# Nanobody designs against a Stenotrophomonas BLUF domain protein

The target is a BLUF domain-containing protein from an unclassified Stenotrophomonas.

Target sequence: MTVRAVCYISQAVAGLARARVRQIGRGSTDFNRGVNVTGVLLLDVARFLQYFEGPHDGVEAVLERILAAEDHSDVEVLANGSVPRRYFPQWSMRIIPTSASALQHAATTDWSASAADSVQRLAALSPLHRGERGA

Starting nanobody, numbered sequentially rather than by an antibody scheme: EVQLVESGGGLVQPGGSLRLSCTASGMTSDIFSMGWYRQAPGNQRELAATILSDGSTIYADSVKGRFTISRDKNTVYLQMNSLKPEDTAVYYCHLALLLSGRRYAGYWGQGTQVTVSS

All structures and outcomes here are computed predictions, untested by experiment.

## CDR3 and the target strand

Does R102→F in the binder's CDR3 bring a predicted gain, loss or no change in binding? A loss. In the starting design, our first baseline, R102 forms a salt bridge with target E76 and a backbone hydrogen bond with target V77. Phenylalanine cannot pair with the acid, but the variant has no reliable pose to show whether that is the cause.

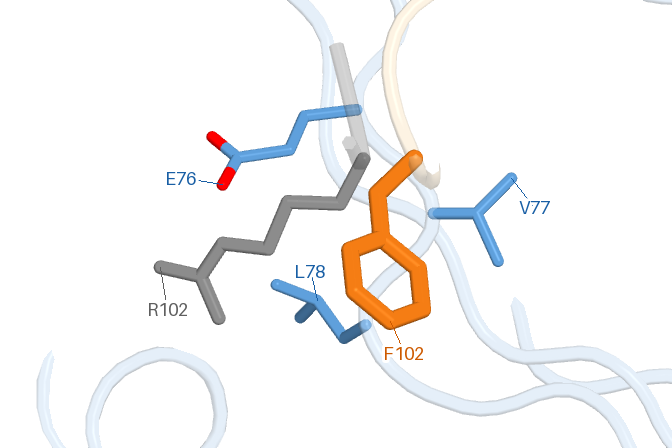
R102→F beside target E76, V77 and L78, with the old side chain gray, the new one orange and target residues blue. Throughout, dashed lines are the polar contacts of just the one model drawn; the text goes by what most predictions agree on, which may be fewer bonds.

Is Y104→H, also in CDR3, tolerated without loss of predicted affinity? No, affinity drops. Y104 rests against target L67 and V77 while its backbone hydrogen-bonds to target V75. The smaller, more polar histidine probably covers this hydrophobic patch less well, though its placement is uncertain.

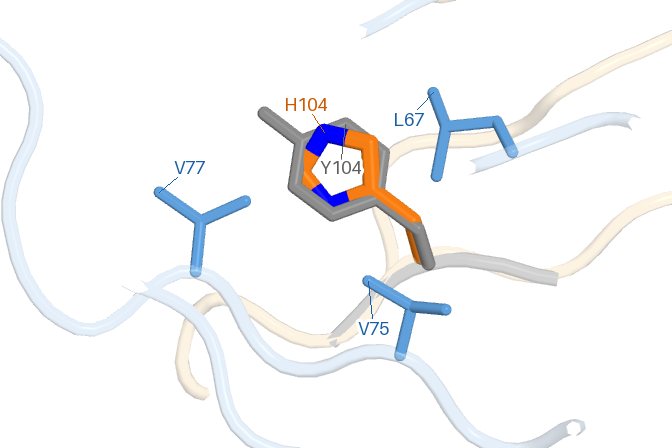
Y104→H with target L67, V75 and V77.

Is the binder predicted to bind better with R102→G? No, worse, and without a dependable pose. Glycine removes the side chain that meets target E76, and its flexibility may also loosen the backbone pairing with target V77.

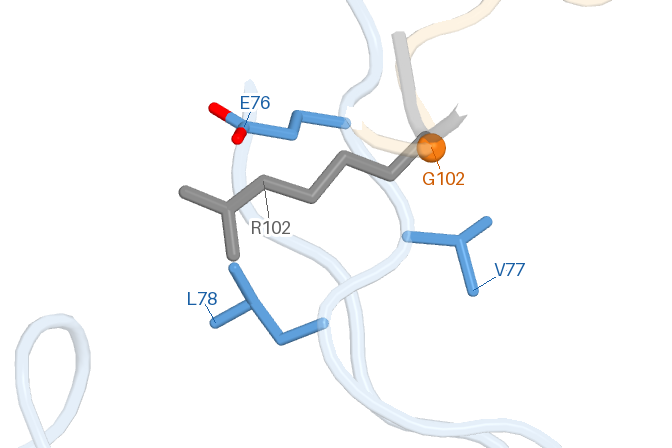
R102→G, overlaid on the baseline pose, with target E76, V77 and L78.

Is modelled binding increased, decreased or unchanged by Y104→K? Decreased. No convincing pose emerges, but a flexible, charged chain seems a poor substitute for a flat ring against target L67 and V77.

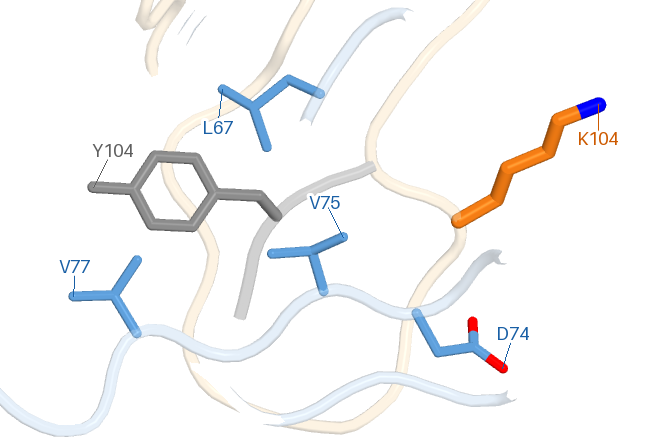
Y104→K, overlaid on the baseline pose, with target L67, D74, V75 and V77.

Could R102→L boost predicted binding? No, it likely stays level, and the starting design remains the baseline. Leucine gives up the salt bridge and lies against target V77, L78 and A79 in a shifted pose. Binder R103 loses its contacts with target D74 and E76, and Y104 its backbone bond to V75. Meanwhile, binder F32 picks up target E60 and E64, and binder R45 packs against target E70. These exchanges appear to cancel.

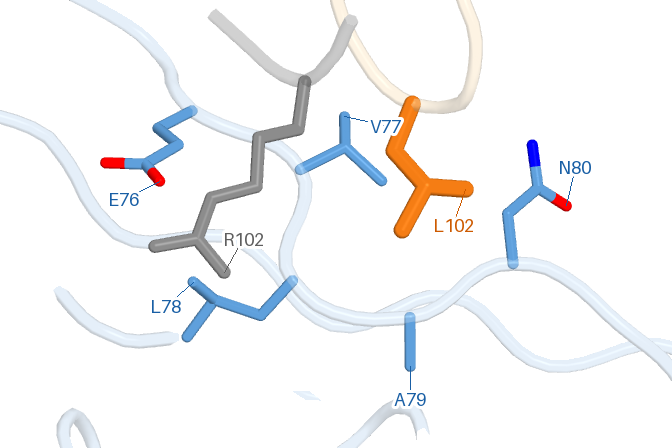
R102→L with target E76, V77, L78, A79 and N80.

## CDR2 and the target's acidic helix face

Gain, loss or no change in computed affinity from L52→F? A gain, and this design becomes the baseline. In CDR2, leucine touches target E60, whereas phenylalanine reaches both E60 and E64. Glutamates have nonpolar stems beneath their charged tips, and the broader ring plausibly covers more of that surface.

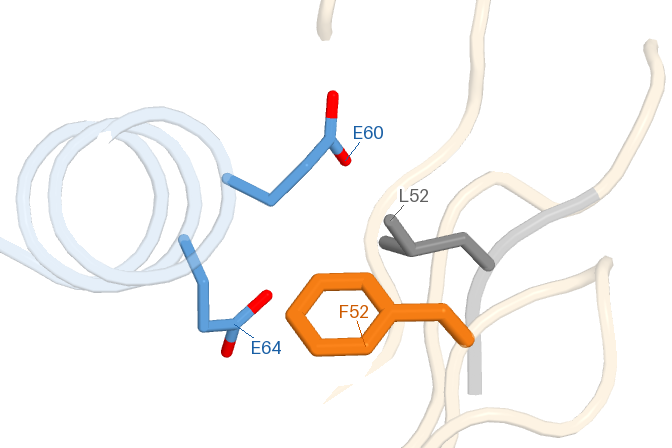
L52→F with target E60 and E64.

## The CDR3 and CDR1 contacts

Is R102→S tolerated without loss of expected affinity? Yes, with affinity about unchanged, so the baseline stays. Here the arginine's only steady contact is the backbone hydrogen bond to target V77, which serine preserves. That bond needs no long or charged side chain.

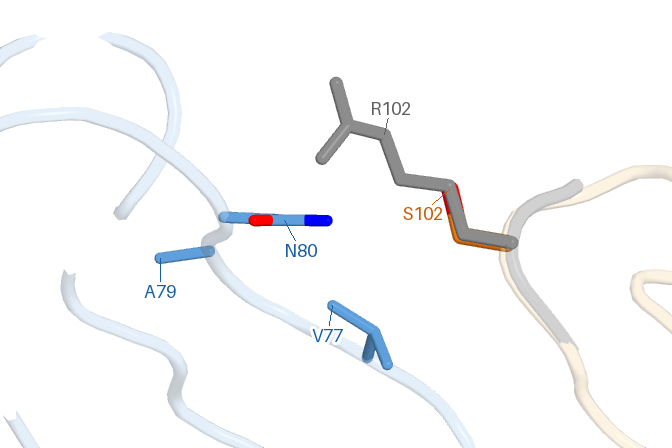
R102→S with target V77, A79 and N80.

Does the modelled binder bind better with Y104→L? No, far worse, with no trustworthy pose. Leucine is hydrophobic, so that property alone seems insufficient against target L67 and V77. Tyrosine's size and flat shape probably matter too.

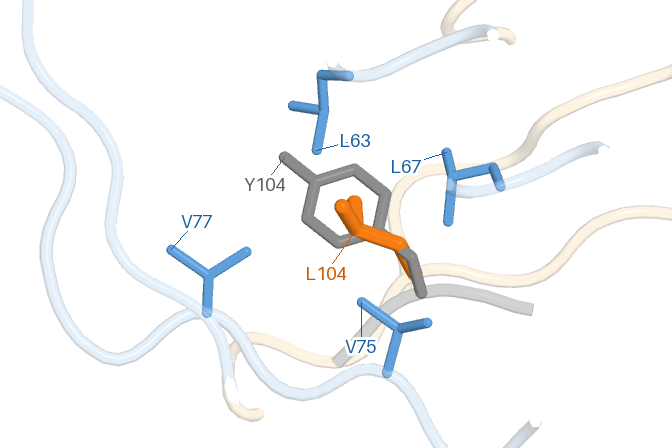
Y104→L with target L63, L67, V75 and V77.

With F52 now in place, does Y104→H increase, decrease or preserve predicted binding? It decreases it, again leaving the pose unresolved. The CDR2 edit does not appear to relieve the need for tyrosine's contacts with target L67 and V77.

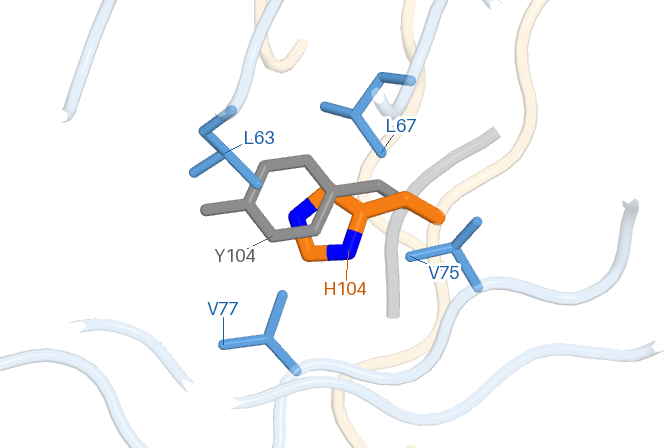
Y104→H in the F52 design, with target L63, L67, V75 and V77.

Could F32→L in CDR1 strengthen predicted binding? No, it likely weakens it greatly. In this baseline, F32 lies against E60, L63 and L67 on the target helix. The variant cannot be placed with confidence, but leucine may be too small to span that surface.

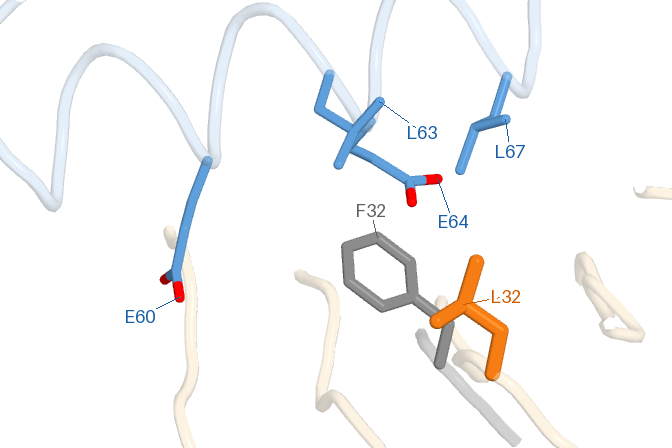
F32→L with target E60, L63, E64 and L67.

Does A105→G in CDR3 give a modelled gain, loss or no change? Essentially no change, and the edit is not kept. Neither residue touches the target consistently, so removing the methyl group appears to cost little.

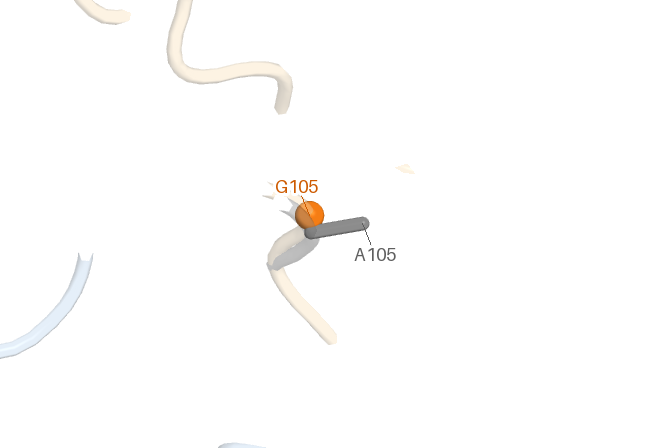
A105→G, with no target residue near enough to draw.

Is Y104→R tolerated without loss of computed affinity? No, affinity falls sharply and no clear pose is found. Arginine has a flat end, but it brings a charge to the nonpolar surface of target L67 and V77, a likely mismatch it shares with lysine.

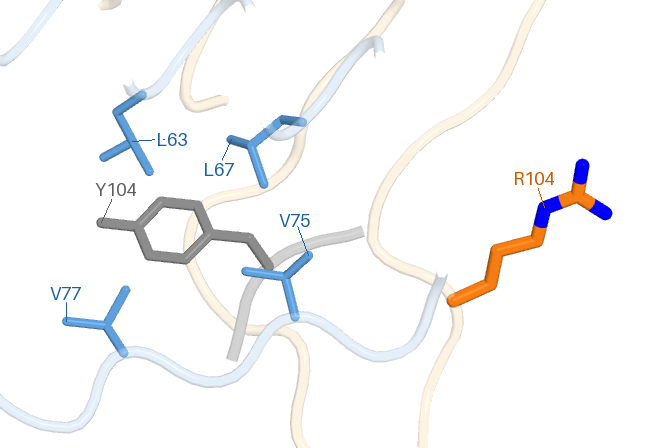
Y104→R, overlaid on the baseline pose, with target L63, L67, V75 and V77.

Is binding predicted to be better with S29→G in CDR1? Yes, far better, and G29 joins F52 in the baseline. Contacts do not explain this, since neither serine nor glycine steadily touches the target. Glycine permits unusual backbone angles and might help the loop present F32 and S33, but that is conjecture.

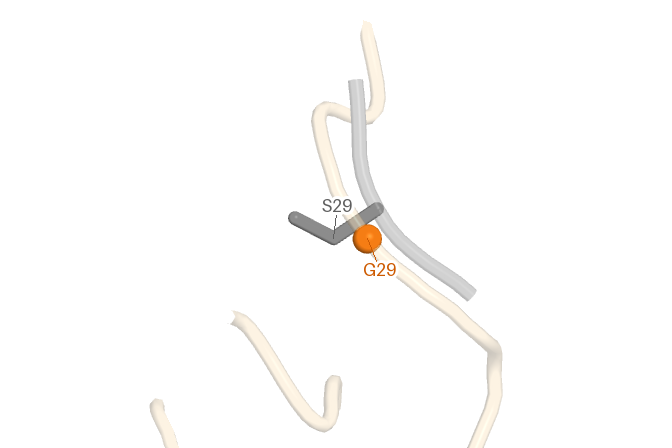
S29→G, with no target residue near enough to draw.

Is expected binding increased, decreased or unchanged by R102→N? About unchanged, so R102 stays. In this baseline the arginine again packs against target E76 and forms the salt bridge. Asparagine retains only the backbone bond to target V77, suggesting that the salt bridge contributes little. Lost charge is therefore unlikely to be the whole explanation for the phenylalanine and glycine results.

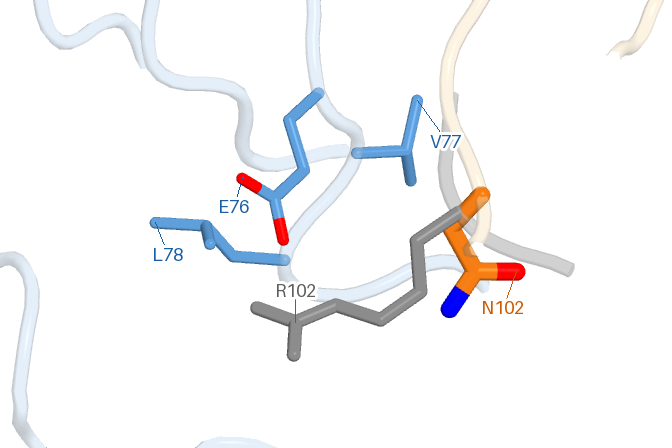
R102→N with target E76, V77 and L78.

Could S33→R in CDR1 boost modelled binding? No, it likely reduces it severely, and the pose becomes unreliable. S33 hydrogen-bonds to target E64. An opposite charge looks attractive, but binder Y37, T50 and F52 also gather around this glutamate, probably leaving too little room for arginine.

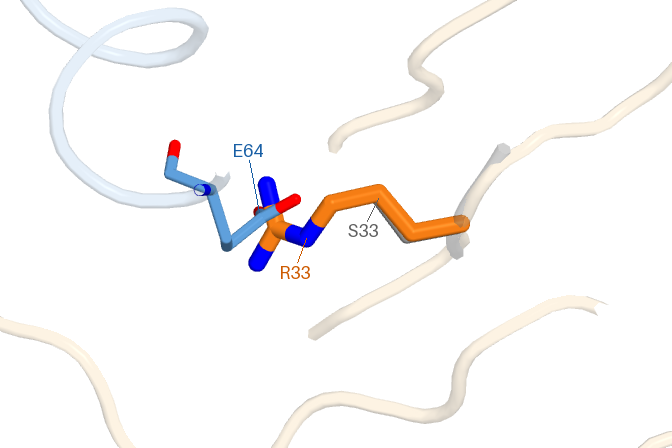
S33→R, overlaid on the baseline pose, with target E64.

Gain, loss or no change in predicted affinity from F32→K? A loss. Lysine keeps the ring's contacts with target L63 and L67 and adds salt bridges to target E60 and E64. However, binder Y37 loses its hydrogen bond to E64, and binder A96 its contact with L67. Together with the leucine result, this suggests that the ring's fit is worth more than new charge pairs.

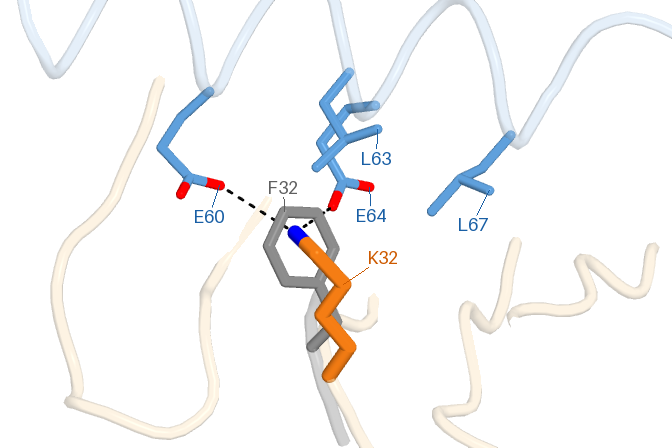
F32→K with target E60, L63, E64 and L67.

## CDR2 and the target helices

Is I58→Y in CDR2 tolerated without loss of predicted affinity? Yes, and affinity improves greatly, making this the baseline. Isoleucine touches only target A61, while tyrosine also reaches target F31 and V35. Binder L47 now meets F31 as well, and binder D54 gains a hydrogen bond to target H56. The longer aromatic side chain seems to extend the interface onto another hydrophobic patch.

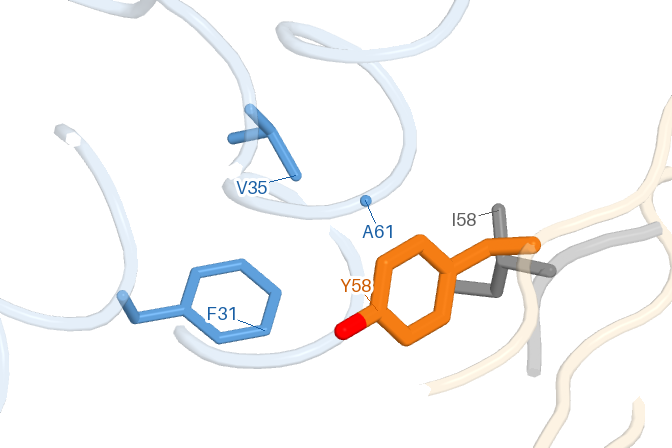
I58→Y with target F31, V35 and A61.

## What the target wants

The best design carries S29→G + L52→F + I58→Y. It has a confidently modelled interface and is predicted to bind far better than the starting nanobody.

Final sequence: EVQLVESGGGLVQPGGSLRLSCTASGMTGDIFSMGWYRQAPGNQRELAATIFSDGSTYYADSVKGRFTISRDKNTVYLQMNSLKPEDTAVYYCHLALLLSGRRYAGYWGQGTQVTVSS

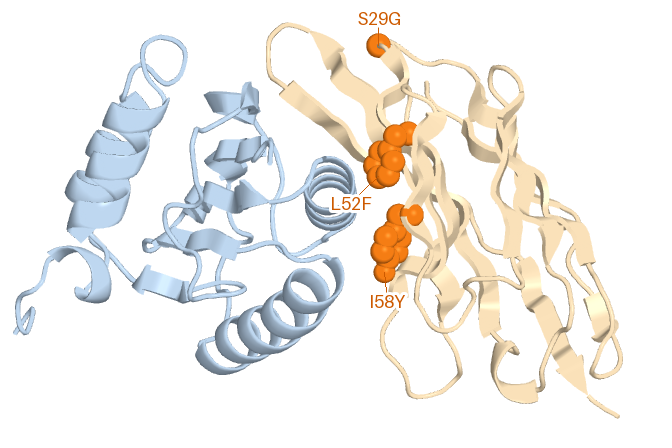
The final complex, with the target pale blue, the binder pale orange and side chains that differ from the start as orange spheres.

The predictions favor large aromatic side chains at four binder positions. F32 covers target L63 and L67, Y104 covers L67 and V77, F52 lies across E60 and E64, and Y58 reaches F31, V35 and A61. They also favor glycine at binder position 29, for reasons the contacts leave open.

Target E64 takes hydrogen bonds from binder S33, Y37 and H94, and position 33 appears to need a small polar side chain. CDR3 pairs its backbone with target V75 and V77. Binder position 102 is fairly permissive, with leucine, serine and asparagine each roughly matching arginine, while position 105 accepts alanine or glycine.

The predictions argue against phenylalanine or glycine at binder position 102, against leucine or lysine at 32, and against histidine, lysine, leucine or arginine at 104. Although the target helix is acidic, placing a positive charge at 32 or 33 lowers computed affinity, so this surface seems to reward close fit more than added charge.